# Designing a helical minibinder for ribosomal protein uL10

The target is large ribosomal subunit protein uL10 from Candidatus Gottesmanbacteria, possibly a single domain of it: MATQKKIDTVTALTDKITRAKAIVLADYRGLKHKQLEELRKLLKKVEGEFIITKNRLLRRSLGDKAQTLDASLADVTATLFAYADEVAPLKELLKFFKTAGVGRTKAGLLGTNALTEEDVTRLALLPAKNVLLGQLVGQLNAPIQGLHYALSWNINKLVWALNAVKEKRG

The starting design is a minibinder of 79 residues in three helices: SRLIRRLTRKVVRLQKRLLKTLMRKDARSPRMRRIRRRLIRKAKRTARRLIKAYEKRGSRRAKRLAETFFQQILVFAML

Predicted structure:
């Protein structure tokens, strides 16, 4: 029978998983306590969170999503949550690991899409989203009207449109 | 090379299909999200094959172009 403390932990993690736009699992071994405190402060500035929990509790909180991340849940695991910008907390985490000389990222989730460890590394290298969206639209020769539909359901990402889309369409 | 041209056309075709799913009125439906997830998986696999094909040829510029395709696929995962 699970203790109330474990139940509370799973409940809190489930809420965070639901709210997050991106989740990245990481190995934090080698970071000192003060380094972890510093990391958490840096991530808060970009609306990210770095949580260390036991794999069993994290696996329970992930539910069906745990299956896609199973190999990454085998070792010491921390979880990066990105709540606003999908990429900014990941860039900060990787920069911190590089400076510290320890730590590494594992697999993750981008929305409902599973990311391998390699995918996570590539996600961190993305240039600004508005640049990528403009490149994508131009490369695919997509009409501006089609871009309106693609962006109307995500008003917070309208800044990504290089002046191509005005407002969401009702 | 014929392989590189074939993989490039496939990635572009998959990206166009992904964009089309976003232009639908039901773009946020569970069905369309499942379809996009499958297309994203397929596109990522194809882009990885393209990156490896360019690595075998040793061209840094060509590899960067293939990596750009991969990054563009990840943008669809954020939309």
């Amino acid at each position: 029978m699970a203790t109330q403390k474990k139940i509370d932990t799973v409940t809190a993690l489930t809420d965070k998983i639901t709210r997050a736009k991106a989740i990245v699992l990481a190995d934090y071994r080698g970071l000192k306590h003060k380094q972890l405190e510093e990391l958490r402060k840096l991530l808060k500035k970009v609306e990210g969170e770095f949580i260390i929990t036991k794999n069993r509790l994290l696996r329970r909180s992930l539910g069906d999503k745990a299956q896609t991340l199973d190999a990454s849940l085998a070792d010491v695991t921390a979880t990066l949550f990105a709540y606003a910008d999908e990429v900014a907390p990941l860039k900060e985490l990787l920069k911190f690991f590089k400076t510290a000389g320890v730590g590494r990222t594992k697999a993750g989730l981008l929305g409902t899409n599973a990311l391998t460890e390699e995918d996570v590394t590539r996600l961190a290298l993305l240039p600004a989203k508005n640049v990528l969206l403009g490149q994508l639209v131009g490369q695919l020769n997509a009409p501006i009207q089609g871009l309106h539909y693609a962006l109307s359901w995500n008003i917070n990402k309208l800044v990504w449109a290089l002046n191509a889309v005005k407002e969401k369409r009702g | 090379s014929r392989l590189i041209r074939r993989l490039t056309r496939k990635v572009v075709r998959l990206q166009k299909r992904l964009l089309k799913t976003l232009m639908r009125k039901d773009a946020r439906s569970p069905r369309m999200r499942r379809i996009r997830r499958r297309l994203i998986r397929k596109a990522k696999r194809t882009a990885r094959r393209l990156i490896k094909a360019y690595e075998k040829r040793g061209s840094r510029r060509a590899k960067r172009l293939a990596e750009t395709f991969f990054q563009q696929i990840l943008v669809f995962a954020m939309l």

The site on the target is largely helical. In the starting model, binder helix 3 lies along target Leu110, Leu123, Leu126, Leu132 and Leu136, a nonpolar surface bordered by charged Asp119 and Arg122. Helix 2 meets the target stretch from Thr112 to Asp119, while helix 1 reaches target Leu140 and Trp153.

All structures and outcomes here come from computation, and none is a measurement. Each trial makes one or more substitutions in the parent sequence, meaning the best design up to that point, and is judged against it.

## Helix 3 and the loop leading into it

Trial 1 changes isoleucine 51 to tyrosine, phenylalanine 70 to tyrosine and methionine 78 to arginine, and predicted binding is weaker. In the parent, binder Phe70 rests against target Asp119 and Arg122, and binder Met78 against target Glu86, Leu110, Leu126 and Lys129. Ile51, on helix 2, only grazes target Arg122. A charge at position 78 may be poorly accommodated beside leucines, but the variant has no reliable pose and the three effects cannot be separated.

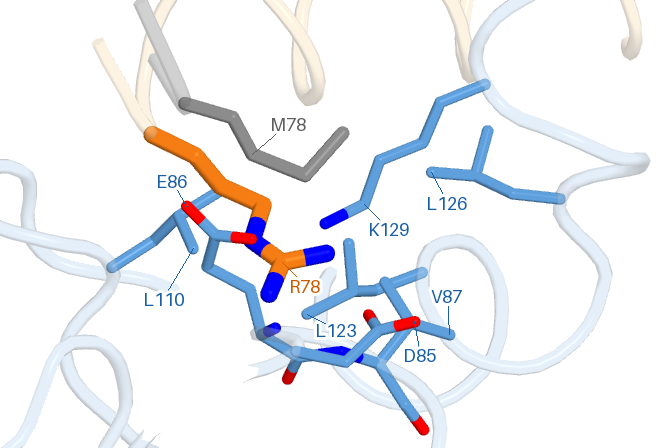
Methionine 78 to arginine, overlaid on the parent pose near target Glu86, Leu110 and Leu126, with the old side chain gray, the new one orange and target residues blue. Here and below, any dashes link polar atoms that lie close in one sampled model; the text goes by what most predictions agree on, which may be fewer bonds.

Trial 2, glutamine 72 to phenylalanine, ranks worse. Binder Gln72 forms a hydrogen bond with target Gln139, which a phenyl ring cannot reproduce. That loss may matter in this parent, although the model is too uncertain to show where the ring goes.

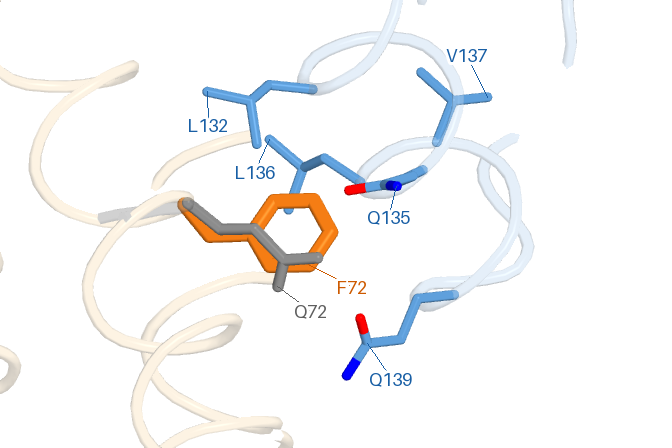
Glutamine 72 to phenylalanine, overlaid on the parent pose near target Leu132, Gln135, Leu136 and Gln139.

In trial 3, serine 59 to asparagine is disfavored by the calculation. This binder loop residue has no lasting contact with the target, and the variant cannot be placed with confidence. The contacts do not explain the result.

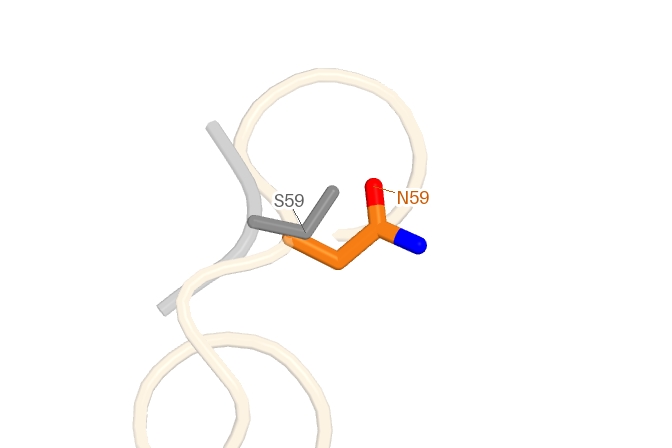
Serine 59 to asparagine, overlaid on the parent pose, with no target residue near enough to draw.

Trial 4 changes glutamate 67 to aspartate and is expected to reduce affinity. Binder Glu67 lies against target Arg122 and forms a salt bridge with it. Aspartate keeps the charge but is one methylene shorter, so reach may be the problem, though no dependable pose confirms this.

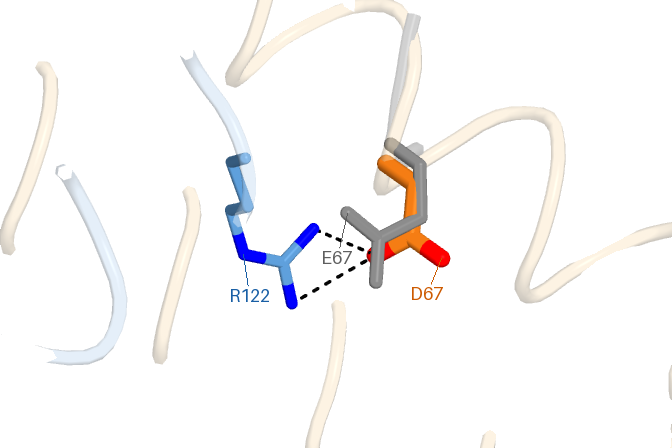
Glutamate 67 to aspartate, beside target Arg122.

With leucine 74 to tyrosine, trial 5 ranks worse. Binder Leu74 makes a hydrophobic contact with target Leu123. The variant's placement is unresolved, but a larger ring with a polar hydroxyl plausibly fits this spot less well. The starting design remains the parent sequence.

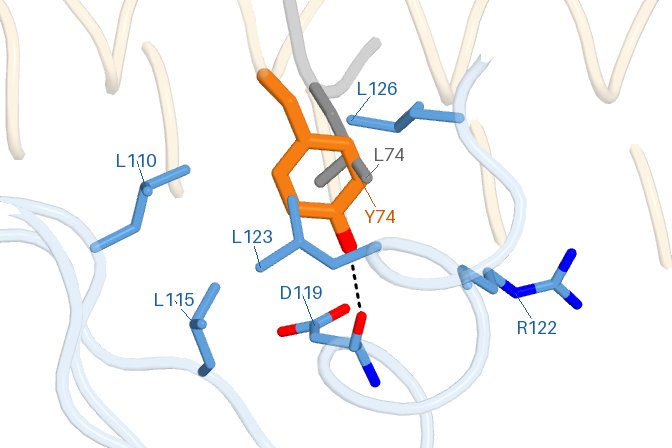
Leucine 74 to tyrosine, among target Leu110, Arg122, Leu123 and Leu126.

## The target strand at Asn113 and the adjoining helix

Trial 6 combines arginine 28 to aspartate, lysine 44 to phenylalanine and threonine 68 to lysine, and predicted binding is much stronger. On helix 2, Lys44 gives up a hydrogen bond to the backbone of target Ala114 and a salt bridge with target Asp119. The new Phe44 lies against target Asn113, which binder Ala77 ceases to contact. Loop position 28 loses its contact with target Trp153, and position 68 its faint touch on target Gln135.

An aromatic face may cover the strand better than a flexible lysine does, and replacing Arg28 may ease repulsion in a very basic binder. Neither idea is tested alone. All three substitutions are carried forward.

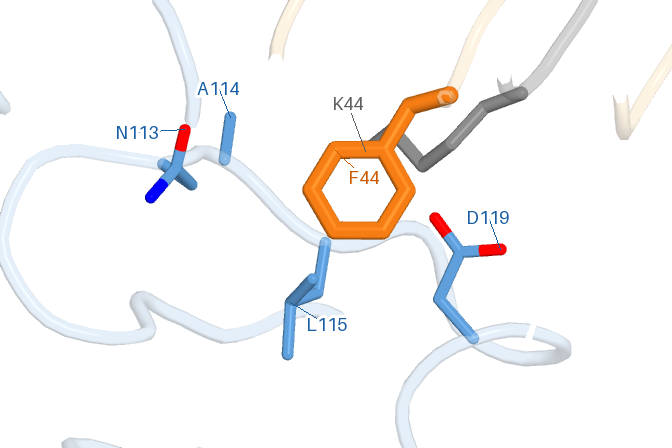
Lysine 44 to phenylalanine, near target Asn113, Ala114, Leu115 and Asp119.

Trial 7 changes alanine 27 to tyrosine, phenylalanine 69 to tyrosine and leucine 74 to tryptophan, and ranks far worse. Binder Ala27, in a loop, has no steady partner, and Phe69 on helix 3 merely brushes target Gln139. Binder Leu74, however, now nestles among target Arg122, Leu123 and Leu126. Crowding by tryptophan would agree with trial 5, but remains an inference without a trustworthy pose.

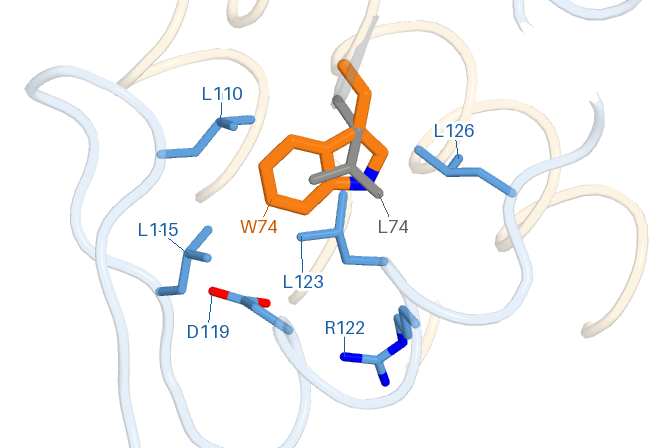
Leucine 74 to tryptophan, among target Arg122, Leu123 and Leu126.

In trial 8, isoleucine 51 to lysine, glutamate 67 to leucine and glutamine 71 to arginine are together predicted to diminish binding sharply. Leucine cannot keep the salt bridge from position 67 to target Arg122. Positive charges also arrive at position 51, near that same arginine, and at position 71, which contacts target Leu126 in the parent. No clear pose emerges, but unfavorable electrostatics is a reasonable reading.

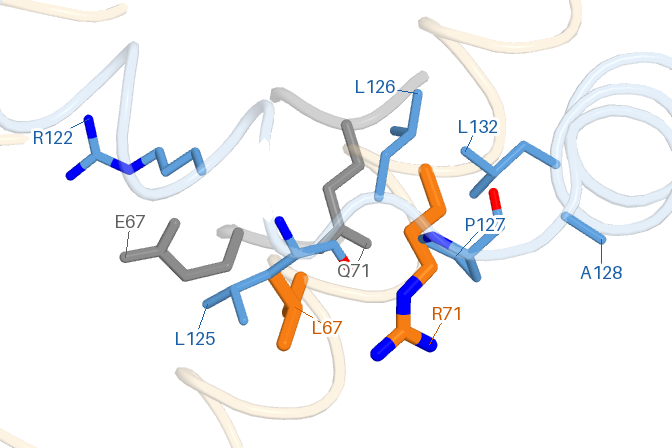
Glutamine 71 to arginine and glutamate 67 to leucine, overlaid on the parent pose near target Arg122, Leu125 and Leu126.

Trial 9 pairs phenylalanine 44 to alanine with phenylalanine 69 to tyrosine, and the calculation strongly disfavors it. Alanine removes the ring that covers target Asn113, whereas tyrosine adds a hydroxyl at a marginal contact with target Gln139. The missing ring seems the likelier cause, although the variant's binding geometry is uncertain.

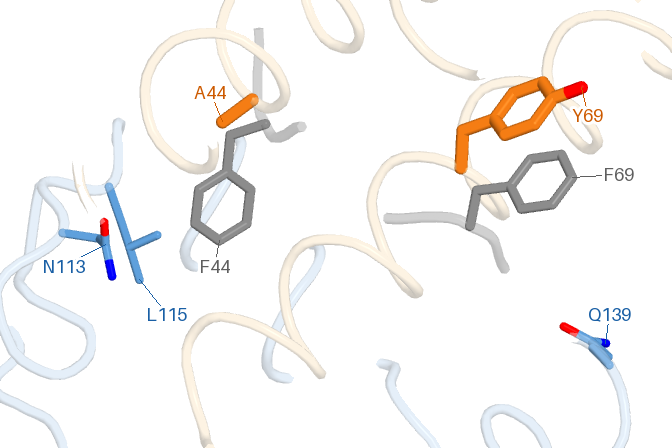
Phenylalanine 44 to alanine and phenylalanine 69 to tyrosine, with target Asn113, Leu115 and Gln139.

## The target helix from Leu132 to Leu140

Trial 10 pairs glutamine 15 to leucine with phenylalanine 69 to tyrosine, and the calculation favors it. On helix 1, Gln15 only skims target Leu136 and Leu140, while Leu15 settles against Leu140, a sensible hydrophobic match. Binder Tyr69 stays as peripheral to target Gln139 as phenylalanine is. The contacts therefore point to Leu15 without isolating it, and the tolerance of Tyr69 suggests that its companions cause the losses in trials 7 and 9. Both substitutions enter the parent sequence.

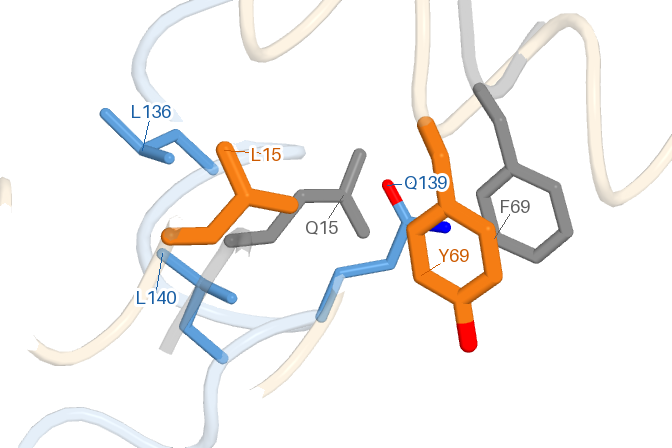
Glutamine 15 to leucine and phenylalanine 69 to tyrosine, with target Leu136, Gln139 and Leu140.

Trial 11 changes glutamine 72 to phenylalanine and is expected to enhance affinity. Binder Gln72 touches target Leu136 and hydrogen-bonds to target Gln139. The ring trades that bond for broader packing across target Leu132, Gln135, Leu136 and Gln139. Elsewhere, binder Leu19 and Leu22 gain contacts with target Leu158 and Val165, respectively, and binder Asp28 forms a salt bridge with target Lys168.

Phe72 is kept, although the same substitution ranks worse in trial 2. The intervening changes presumably seat the binder so that the ring can use this surface. The value of a substitution depends on the sequence around it.

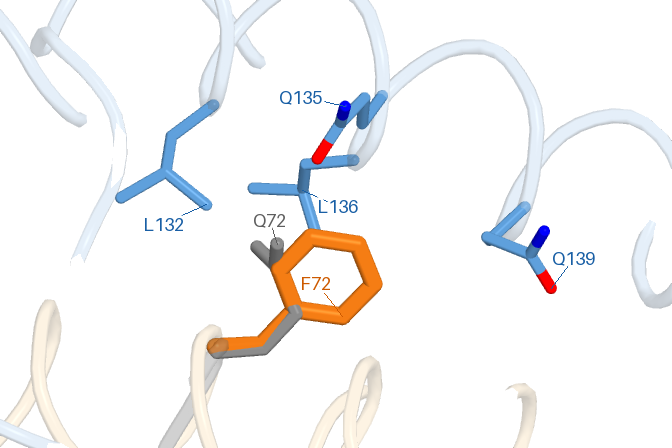
Glutamine 72 to phenylalanine, with the old binder overlaid on the new pose beside target Leu132, Gln135, Leu136 and Gln139.

Trial 12 introduces isoleucine 51 to tyrosine and leucine 65 to aspartate, and predicted binding is much weaker. Position 51 still just grazes target Arg122, while position 65 on helix 3 loses its light touch on target Gln139. The larger changes are remote: binder Leu22, Asp28 and Arg48 lose their links to target Val165, Lys168 and the Ala114 backbone, respectively, although binder Met78 gains target Lys129. Aspartate is a poor helix former and may disturb the bundle that positions these residues.

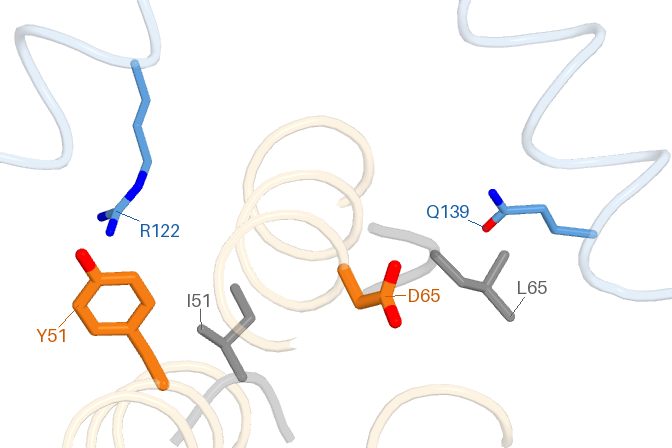
Isoleucine 51 to tyrosine and leucine 65 to aspartate, with target Arg122 and Gln139.

## The leucine patch around target Leu126

In trial 13, leucine 22 to arginine, lysine 68 to glutamate and leucine 74 to glutamate rank far worse. In the parent, binder Leu22 contacts target Val165, binder Lys68 now hydrogen-bonds to target Gln135, and binder Leu74 sits against target Arg122, Leu123 and Leu126. The variant finds no convincing pose. Putting charges into two largely nonpolar contacts probably costs more than pairing with Arg122 could repay.

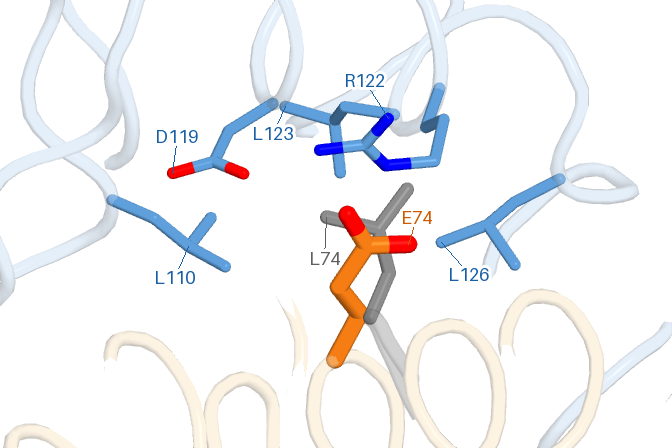
Leucine 74 to glutamate, among target Asp119, Arg122, Leu123 and Leu126.

Trial 14, glutamine 71 to methionine, is predicted to diminish binding. Methionine retains the contacts with target Leu126, Pro127 and Leu132 and adds Leu125. However, binder Lys16 and Glu67 lose their packing against target Ile144 and Arg122, respectively, and the salt bridge from binder Asp28 to target Lys168 disappears. The local gain appears to be outweighed by losses elsewhere.

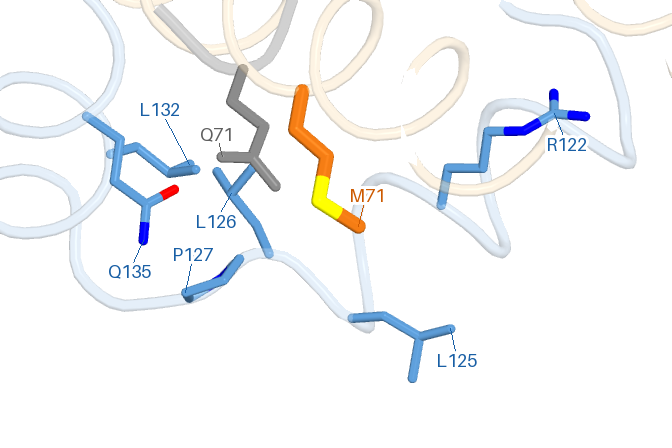
Glutamine 71 to methionine, near target Leu125, Leu126, Pro127 and Leu132.

Trial 15 changes lysine 68 to leucine, glutamine 71 to phenylalanine and methionine 78 to tyrosine, and is expected to reduce affinity greatly. Leucine cannot supply the hydrogen bond to target Gln135. Binder Gln71 and Met78 both lean on target Leu126, where rigid rings may fit less easily than flexible chains. With the pose undetermined, no single substitution can be blamed.

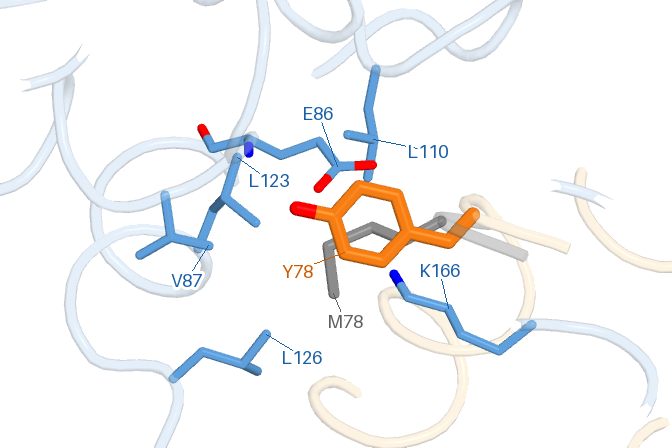
Methionine 78 to tyrosine, overlaid on the parent pose near target Glu86, Leu110 and Leu126.

## The flanks of the interface

In trial 16, phenylalanine 76 to glutamine is strongly disfavored by the calculation. Phe76, on helix 3, makes only glancing contact with target Leu162, and glutamine has no steady partner. Yet the binder shifts, and its Leu22, Asp28 and Lys68 lose their respective packing on target Val165, salt bridge with Lys168 and hydrogen bond to Gln135. The ring may support the binder's own packing or orientation despite its small direct role.

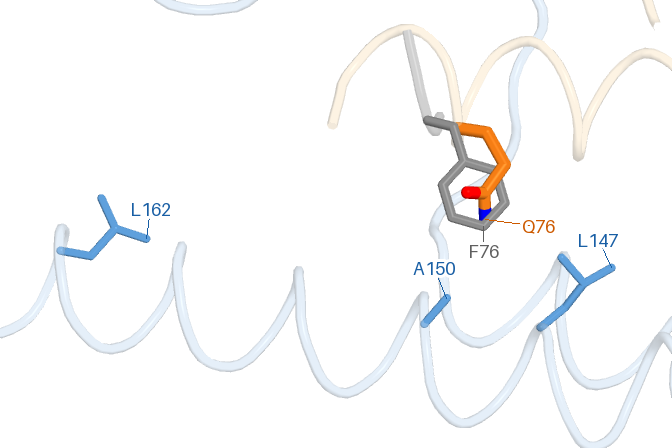
Phenylalanine 76 to glutamine, near target Leu147, Ala150 and Leu162.

Trial 17 combines leucine 22 to glycine, isoleucine 40 to histidine and arginine 48 to phenylalanine, and ranks far worse. Glycine removes the side chain that meets target Val165 and may loosen helix 1. On helix 2, Ile40 scarcely reaches target Asn113, but Arg48 hydrogen-bonds to the target Ala114 backbone and pairs with target Asp119, roles that phenylalanine cannot fill. The variant has no reliable pose, and any of these changes could contribute.

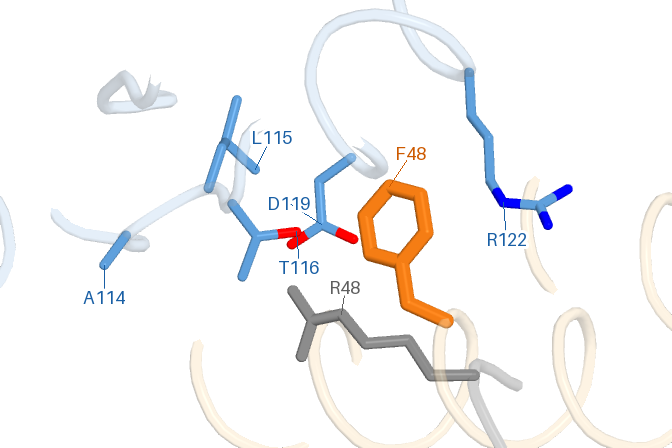
Arginine 48 to phenylalanine, near target Ala114, Thr116, Asp119 and Arg122.

## The whole interface

The best design overall is the one from trial 11: SRLIRRLTRKVVRLLKRLLKTLMRKDADSPRMRRIRRRLIRKAFRTARRLIKAYEKRGSRRAKRLAEKYFQFILVFAML

It carries Leu15, Asp28, Phe44, Lys68, Tyr69 and Phe72. It ranks far better than the starting design, and its interface is predicted with confidence.

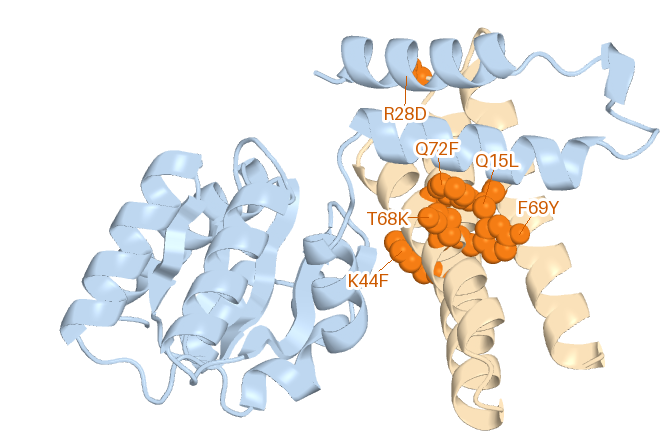
The final complex, with the target pale blue, the binder pale orange and side chains that differ from the start as orange spheres.

The predictions favor a binder whose helix 3 covers the target's leucines with well-fitted nonpolar side chains. Binder Leu74 meets target Leu123 and Leu126, binder Ala77 and Met78 meet target Leu110, and binder Val75 meets target Leu132. An aromatic ring at position 72 extends this surface to target Leu136, but is favored only with the earlier substitutions present. On the flanks, the preferred design places Phe44 on target Asn113, Phe70 on target Asp119 and Arg122, and Leu19 and Leu22 on target Leu158 and Val165.

Around this core, the models favor long, complementary charged side chains: binder Glu67 for target Arg122, binder Arg48 for target Asp119 and binder Lys68 for target Gln135. Binder Asp28 also pairs with target Lys168, and glutamine ranks best among the residues tried at position 71. Several of these preferences rest on combined substitutions and remain tentative.

The calculations argue against bulky rings or charges at positions 74 and 78, a shorter acid at 67, and polar replacements for Phe76 and probably Leu65, even though those two binder residues hardly touch the target.